# Designing a minibinder for a C39 family peptidase

The target is a peptidase of the C39 family from Budvicia aquatica.

Target sequence: MALRYKPPPSTCGPASLATILARYGSTETEADIAVQAYSSSRGTENWYLARYAQRLGYQYHFLTETDIAKVPTPSIIGVNVNRLNRAGNPSRAGHFITLLDSRDGYHLIADSLSGLHRLTAEEFEQKYRYRGFVLHIMKAEG

Starting binder sequence: DLQEIIDKLYEVYDYFSSQDISEETRKEILEKFQEFKKEIEQSSSISEAKKLVSQYKKEMEEIIKNQ

A model of the two together, with the target as the first chain:
């Protein structure tokens, strides 16, 4: 069965950050973050997400890491998802998701398009093309 | 400061790597990212570091245009 993917929402970055912040006990919503991170119809730039998290008192670290099992958690990670373009042809769309944990051969993923998933490496690669881009969010010490 | 410029380089990588590009192209732009990051970390001035980010952006535009 051919899968039909929705276009990634313009707030997939804010949704991913909201998931992390909620894990840290924040009440910041995706909508709050989208407004403050200057989200547009073209999406939200990761730098604005990082700056907003910093303004809220969190720390952030950008990194590139090609081995998803080595990515510190929780992080926003960059992926591509398969979808049909406007012409009806397959294409890969840029997307952000949350990597909440990696252990025991599984990756715990929160995806604004499809919800919470616990995926093996094989299942992850069937669903996503990982781009090696990471925005790690840490609770500030203090 | 220099860290903000490095963060901008990450944003540029994210922008280009998010596009519908081949795996070969993605690997190329990541290799160049690491080269530019190293050059920025070794730069002697903020002005030089900013020029390197702009140069990386221009090079990635050309690579993707020609893929």
């Amino acid at each position: 069965m051919a899968l039909r993917y929705k276009p990634p929402p313009s707030t997939c970055g804010p949704a991913s950050l909201a998931t992390i912040l909620a894990r840290y006990g924040s009440t910041e919503t995706e909508a709050d973050i989208a407004v403050q991170a200057y989200s547009s119809s073209r999406g939200t730039e990761n730098w604005y997400l990082a700056r907003y998290a910093q303004r809220l008192g969190y720390q952030y670290h950008f990194l590139t890491e090609t081995d998803i099992a080595k990515v510190p958690t929780p992080s926003i990670i960059g992926v591509n998802v398969n979808r049909l373009n406007r012409a009806g042809n397959p294409s890969r769309a840029g997307h952000f998701i949350t990597l909440l944990d990696s252990r025991d051969g599984y990756h715990l993923i929160a995806d604004s398009l499809s919800g919470l998933h616990r995926l093996t490496a094989e299942e992850f690669e069937q669903k996503y093309r990982y781009r090696g881009f990471v925005l790690h969010i840490m609770k500030a010490e203090g | 400061d220099l860290q903000e410029i490095i963060d901008k380089l990450y944003e540029v990588y994210d922008y280009f790597s998010s596009q519908d590009i081949s795996e070969e192209t993605r690997k190329e732009i990541l290799e160049k990212f690491q080269e530019f990051k190293k050059e920025i970390e070794q730069s002697s001035s903020i002005s030089e570091a900013k020029k390197l980010v702009s140069q990386y952006k221009k090079e990635m535009e050309e690579i993707i245009k020609n893929q």

All structures and effects on binding described here are computed predictions, and none comes from a laboratory measurement.

1. How is predicted binding affected by the binder replacements S17Q/Q19T/E23Y/L30Q? Result: Very negatively, so the starting sequence remains the working design. Originally, binder S17 hydrogen-bonds to target R131, E23 forms a salt bridge with target R129, L30 rests against target T64, and Q19 only grazes target N80. Tyrosine cannot keep the salt bridge, and glutamine makes position 30 polar. Either could matter, but the variant cannot be placed reliably on the target.

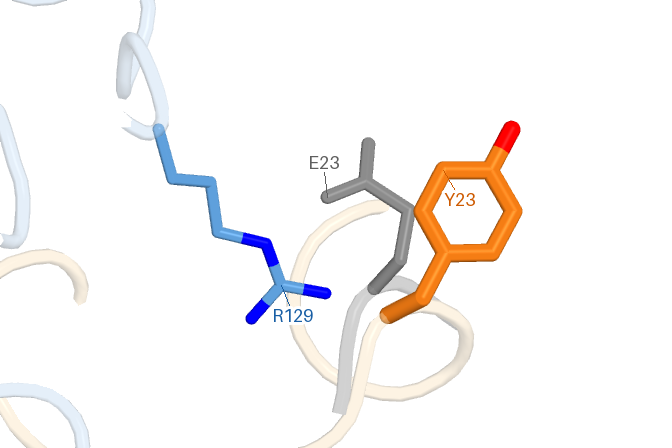
E23Y beside target R129, laid onto the earlier design's pose, with the old side chain gray, the new one orange and target residues blue. Here and below, any dashes link polar atoms that lie close in one sampled model; the text follows the consensus of the predictions, so the two can differ.

2. Is E11R/D14R/E23F/Q34G a good or bad idea for binding? Result: A bad idea; predicted binding drops sharply. In the working design, binder D14 and E23 pair with target R131 and R129, E11 lies near target E45, and Q34 hydrogen-bonds to target T64. No dependable complex emerges for the variant. Removing both acidic partners and bringing an arginine toward target R131 plausibly turns attraction into repulsion.

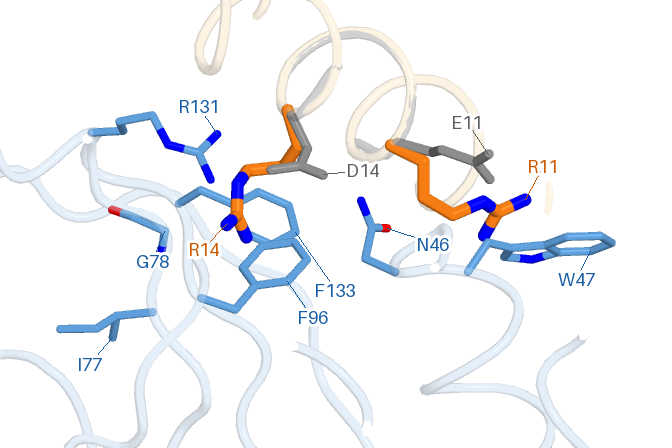
D14R and E11R laid onto the earlier pose, among target residues including N46, W47, R131 and F133.

3. Does D7Y/Y10N/S17E/D20W reduce binding to the target? Result: Yes, it greatly reduces predicted binding. Binder D7 normally hydrogen-bonds to target Y60, Y10 lies across target F62, L63 and T64, and S17 and D20 hydrogen-bond to target R131 and R92, respectively. Asparagine offers far less packing surface than tyrosine, while two small acids become bulky aromatics. With the binding geometry uncertain, no single replacement can be blamed.

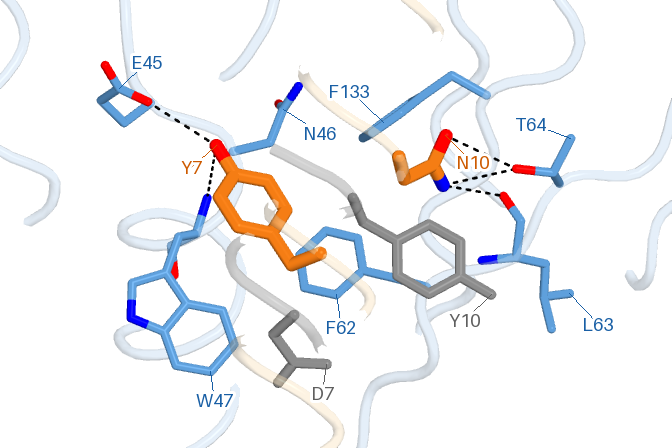
Y10N and D7Y near target W47, F62, L63 and T64.

4. Does the Y13M/E23W/R26E/L30K variant retain less affinity than the working design? Result: Yes, it is predicted to retain far less. Before the change, binder Y13 contacts target T64 and F133 and hydrogen-bonds to the target R131 backbone, while binder E23, R26 and L30 meet target R129, R131 and T64, respectively. The new arrangement is unresolved, but losing the tyrosine hydroxyl and the acid at 23 may contribute, as may charging a packing position.

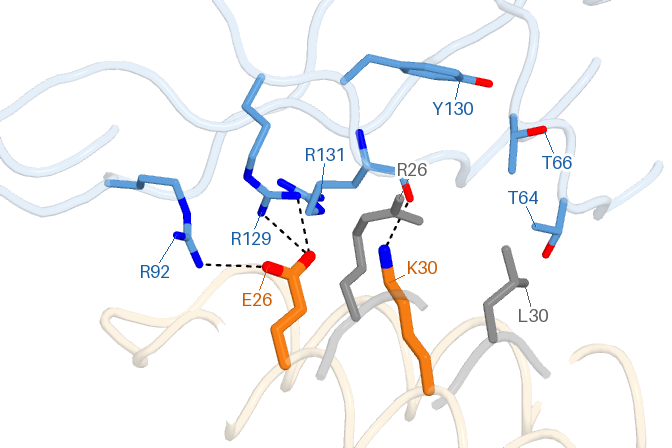
R26E and L30K with target T64, T66, R92, R129, Y130 and R131.

5. How does E11N/Y13E/S18L/E23N affect binding? Result: Negatively, by a large predicted margin. The binder shifts on the target. Its E13 pairs with target R131, N11 hydrogen-bonds to target E45 and N46, and N23 holds target R129 by a hydrogen bond instead of a salt bridge. Binder position 18 loses its backbone bonds to target N80 and G94, and D14 loses target N46 and F96. The new contacts apparently fail to make up for those lost.

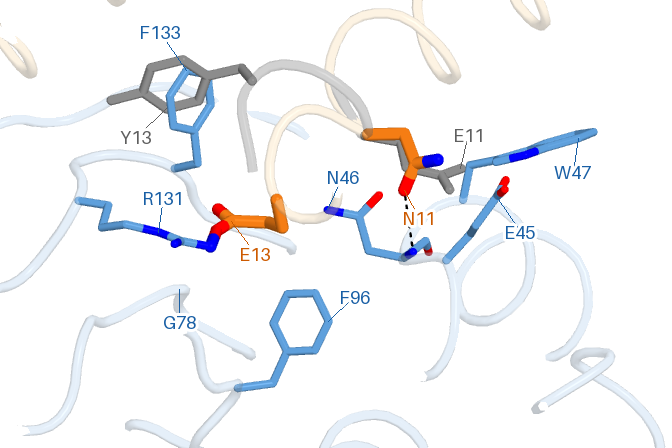
Y13E and E11N near target E45, N46, F96 and R131, with the old binder laid onto the new pose.

6. D20M: good idea or bad idea for binding? Result: Bad idea; computed binding falls steeply. D20, in the binder's loop, sits against target S91 and R92 and hydrogen-bonds to the latter's backbone. Methionine merely brushes target P90 and R92, and binder D14 also stops packing against target N46. This lone replacement suggests that the loop needs a short hydrogen-bond acceptor here, a role a long nonpolar chain fills poorly.

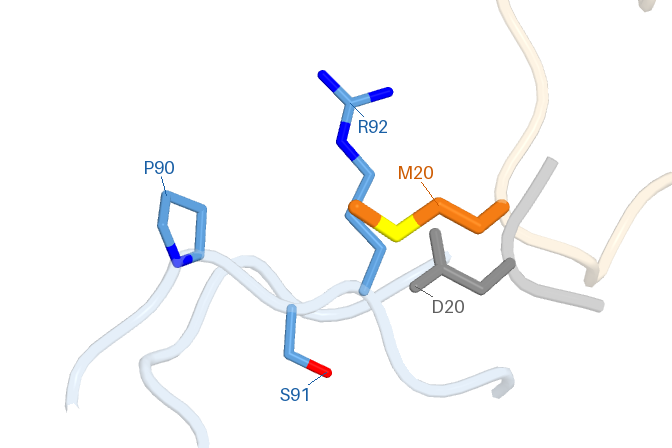
D20M beside target P90, S91 and R92.

7. Does S17V/I21A/F33I/Q34A weaken binding? Result: Yes, the predicted loss is large, and the binder has no well-defined placement. Valine and alanine cannot reproduce the side-chain hydrogen bonds from binder S17 to target R131 and from binder Q34 to target T64. Binder F33 also leans on that threonine, whereas I21 bonds to target R129 through its backbone. Shrinking these two hydrophobic residues might additionally loosen the binder's own fold.

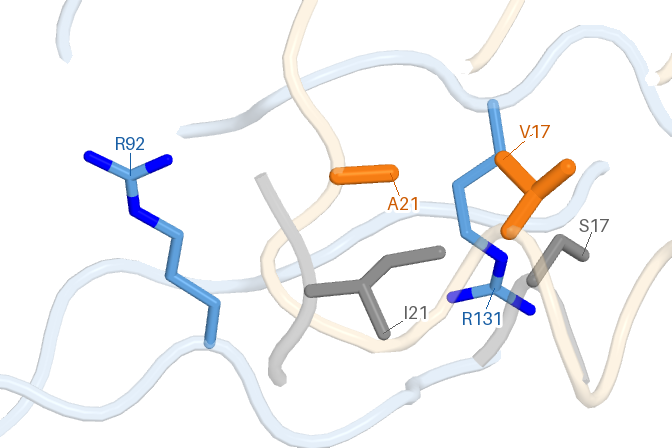
S17V and I21A with target R92 and R131.

8. Does the E11M variant retain less affinity than the working design? Result: No, it is predicted to hold more, and it becomes the working design. E11, on the binder's first helix, touches target N46 and W47 but puts its negative charge near target E45. Methionine keeps the first two contacts and reaches target F62 and F133. Elsewhere, binder E4 gains contact with target W47, while D14 loses its packing against target N46. Relieving repulsion and offering a flexible nonpolar chain to an aromatic patch probably explain the gain.

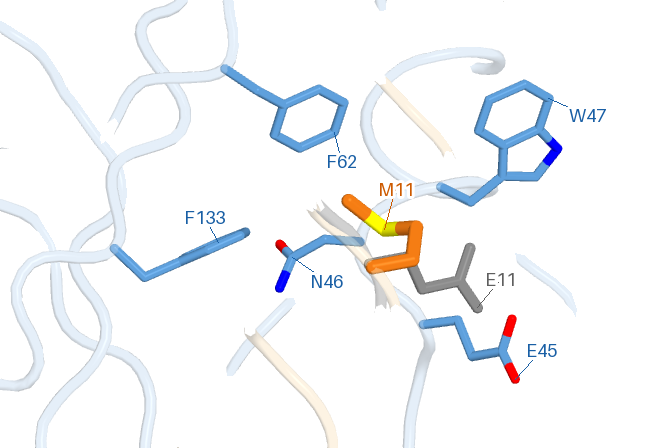
E11M among target E45, N46, W47, F62 and F133.

9. How is binding affected by E4R/Y13F/D20G/E23D? Result: Very negatively, according to the prediction. Binder R4 still touches target W47 but approaches the like charge of target R51. Binder F13 keeps its packing yet lacks the hydroxyl that bonds to the target R131 backbone, and G20 lets go of target S91 and R92. Binder D23 preserves the salt bridge to target R129. Given variant 6, losing D20 is a likely contributor.

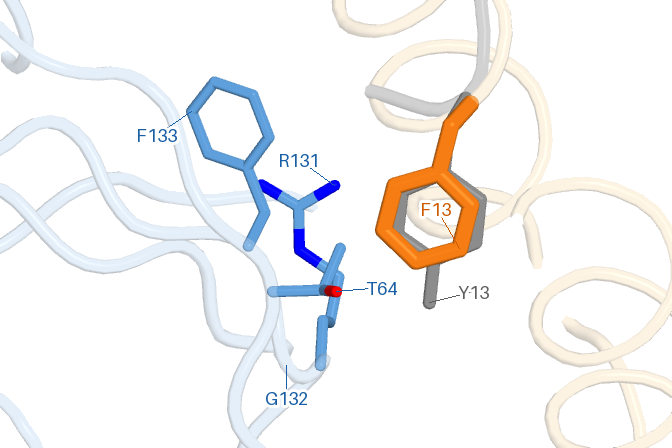
Y13F beside target T64, R131, G132 and F133.

10. Is Y10F/M11F/D20E/L30K a good or bad idea? Result: A bad one; expected binding drops a long way. These binder positions normally meet target F62 (10 and 11), R92 (20) and T64 (30). The variant removes a hydroxyl, substitutes a rigid ring for flexible methionine, lengthens the loop's acid and puts a charge in place of leucine. Without a trustworthy model of the complex, their effects cannot be separated.

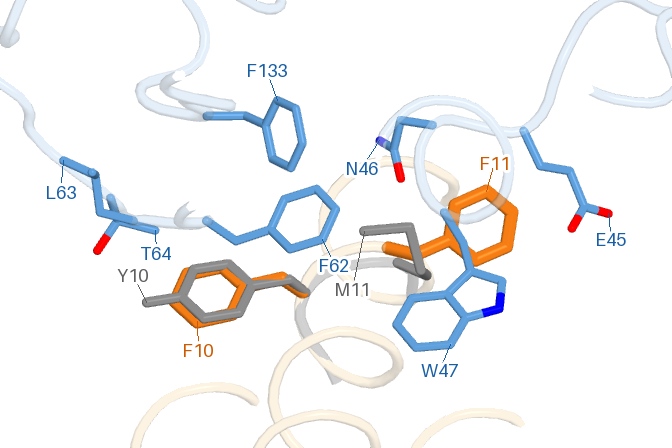
M11F and Y10F near target W47, F62, T64 and F133.

11. Does Y10F/D20N/R26Y/Q34E reduce binding? Result: Yes, it reduces modelled binding. Binder F10 stays against target F62 and L63 but loses T64. Neutral N20 only skims target R92, where aspartate makes both a hydrogen bond and a salt bridge in the working design. Binder Y26 hydrogen-bonds to the target R131 backbone, and E34 keeps the bond to target T64. The thinner contacts at 10 and 20 are plausible causes, though neither is isolated.

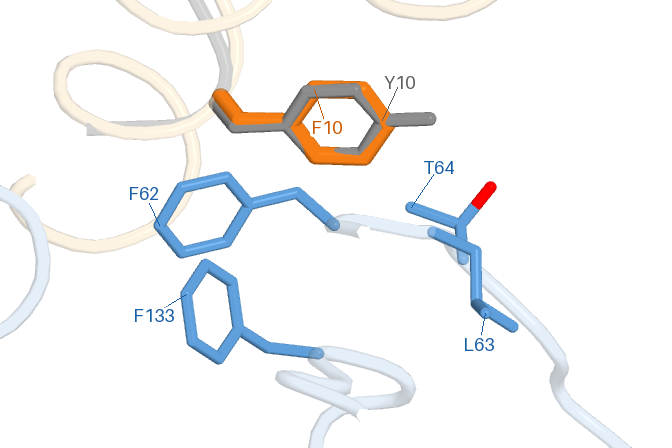
Y10F against target F62, L63, T64 and F133.

12. Does the S17T variant keep less affinity than the working design? Result: Yes, its predicted affinity is lower. Near the end of the binder's first helix, serine and threonine both touch and hydrogen-bond to target R131, and the variant even gains a salt bridge from binder E4 to target R51. The contacts do not explain the loss; threonine's branched side chain may simply suit this spot less well.

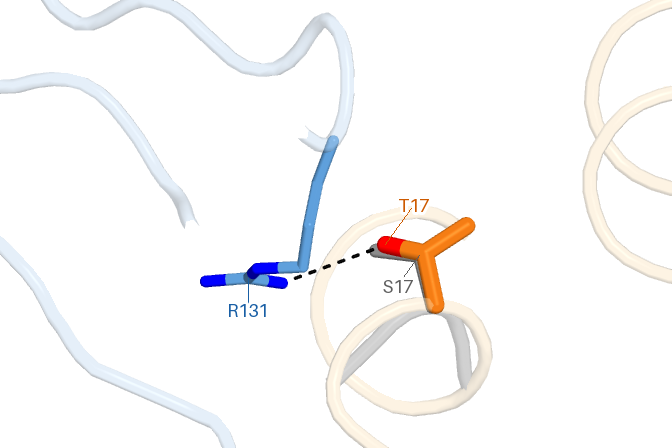
S17T beside target R131.

13. How does binding respond to R26K? Result: Negatively, in the prediction. R26, on the binder's second helix, hydrogen-bonds to target N80 and lies along target R131. Lysine instead bonds to the target Y130 backbone and brings its positive charge close to target R129. Binder D20 also loses touch with target S91. Although the replacement conserves charge, it seems to move that charge somewhere less favorable.

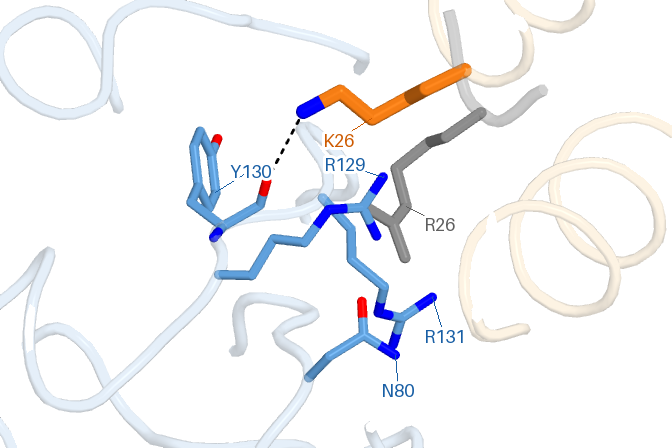
R26K with target N80, R129, Y130 and R131.

14. D14N/S17T/S22T/Q34K: good or bad for binding? Result: Bad; predicted binding falls heavily, and no reliable docked arrangement appears. Asparagine cannot maintain the salt bridge from binder D14 to target R131, and S17T is already unfavorable alone. Lysine alters a hydrogen-bond partner of target T64, while binder S22 has only a glancing contact with target R92 to lose. Neutralizing position 14 may well add to the cost of S17T.

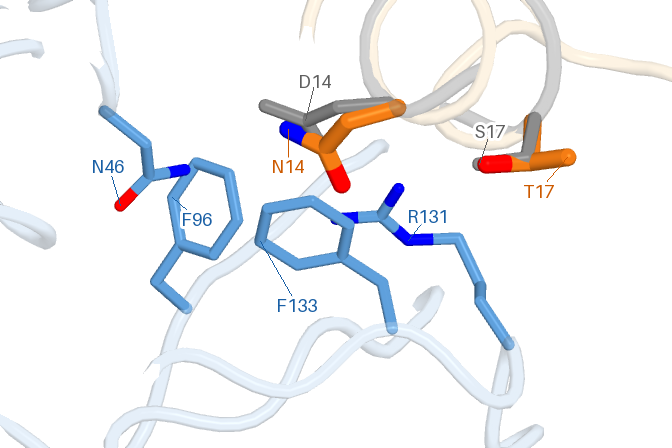
D14N and S17T laid onto the earlier pose, with target N46, F96, R131 and F133.

15. Does E4D/S18A/E23D/R26M reduce binding to the target? Result: No, it increases predicted binding, and all four replacements join E11M in the working design. Binder D4 keeps target W47 and adds a salt bridge to target R51. Binder D23 now pairs with both target R92 and R129, while M26 gives up the bond to target N80 and lies against target R129 and R131. Binder A18 preserves the backbone bonds to target N80 and G94, and alanine generally favors helices. A better match to this arginine-rich surface is a reasonable explanation, but the credit belongs to the whole set.

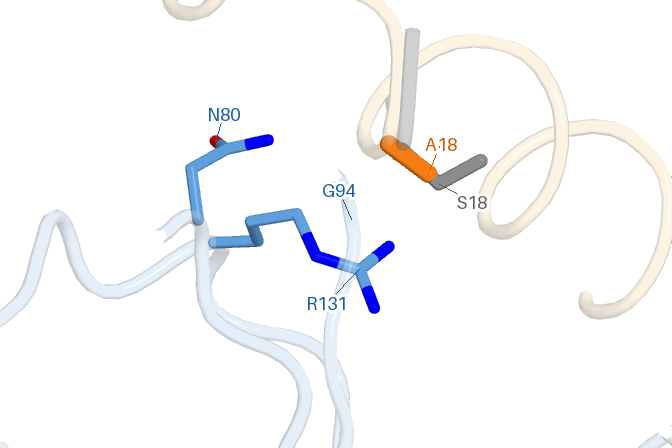
S18A beside target N80, G94 and R131.

16. Does the Y10L variant retain less affinity than the working design? Result: Yes, it is computed to retain less. Binder Y10 covers target F62, L63, T64 and F133 and hydrogen-bonds to the F62 backbone. Leucine loses that bond and the threonine contact. Nearby, the links from binder D4 to target R51 and from binder M11 to target W47 disappear, as does binder D7's hydrogen bond to target Y60. Tyrosine probably helps seat this whole stretch of helix.

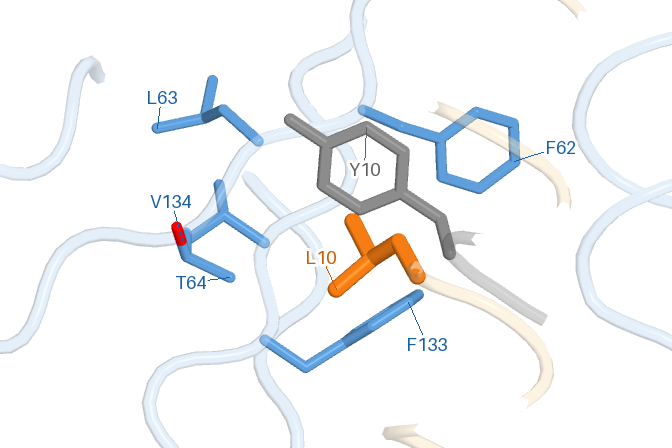
Y10L with target F62, L63, T64, F133 and V134.

17. How is binding affected by S22T? Result: It isn't, really; predicted binding holds steady, and the working design keeps serine. Either residue at this binder loop position makes only marginal contact with target R92 and R129, so an added methyl group presumably has little to gain or disturb.

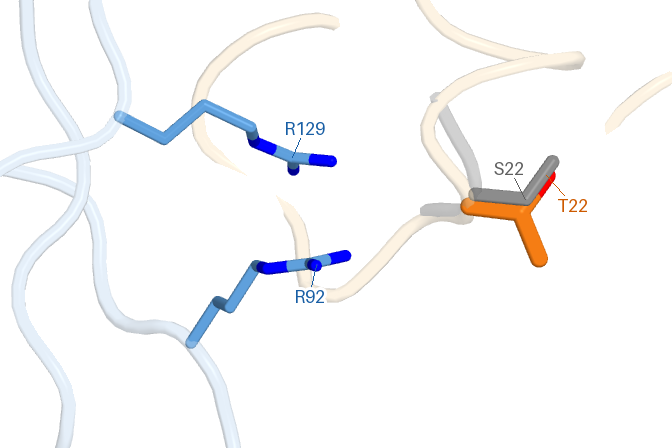
S22T near target R92 and R129.

18. Is D14G a good or bad idea for binding? Result: A bad idea; predicted binding drops sharply. Binder D14 hydrogen-bonds to target N46, nestles against target F96 and F133, and holds target R131 through a salt bridge and a backbone hydrogen bond. Glycine scarcely reaches even target F133. Binder I21 gains a backbone bond to target R131, but Y10 loses its bond to target F62, and M11 leaves target F62 and F133. The aspartate appears to anchor its neighbors too, and glycine may also weaken the helix.

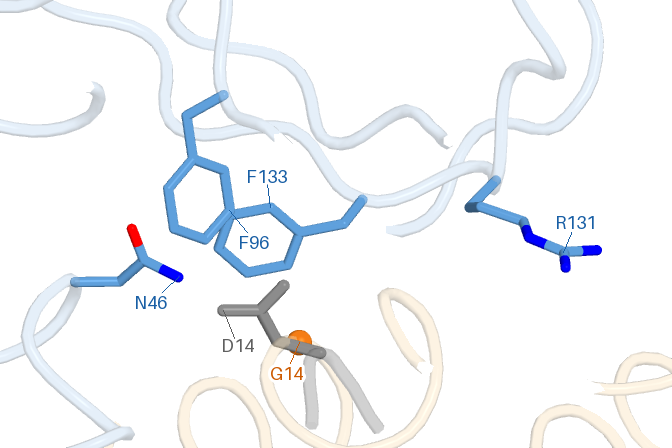
D14G among target N46, F96, R131 and F133.

The best design overall is variant 15, carrying E4D/E11M/S18A/E23D/R26M relative to the start. It is predicted to bind far better than the starting binder, and its interface is modelled with confidence.

Final binder sequence: DLQDIIDKLYMVYDYFSAQDISDETMKEILEKFQEFKKEIEQSSSISEAKKLVSQYKKEMEEIIKNQ

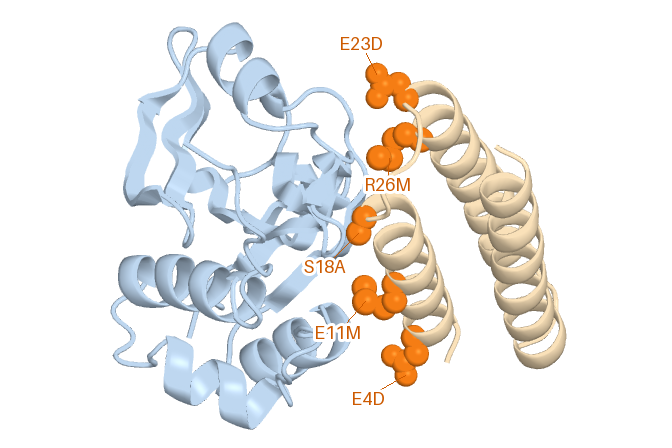
The whole final complex, with the target pale blue, the binder pale orange and side chains that differ from the start as orange spheres.

Against this target, the predictions favor a first helix that combines nonpolar packing with well-placed polar groups. Binder Y10 and Y13 supply both rings and hydrogen bonds to the target backbone, and methionine suits position 11 better than glutamate, facing target W47, F62 and F133. Aspartate at binder position 14 and serine at 17 engage target R131, while a small residue at 18 accompanies the backbone bonds to target N80 and G94.

Around that core, the predictions favor acids facing the target's arginines. The evidence is strongest for binder D20, opposite target R92; binder D4 and D23, like A18 and the uncharged M26, are supported only as a group. Binder L30, F33 and Q34 meet target T64 but are never varied alone, and position 22 tolerates threonine. The predictions argue against giving up binder D14 or D20, trimming Y10, or placing like charges near target E45, R51 or R129. Even the conservative replacements S17T and R26K lower expected binding.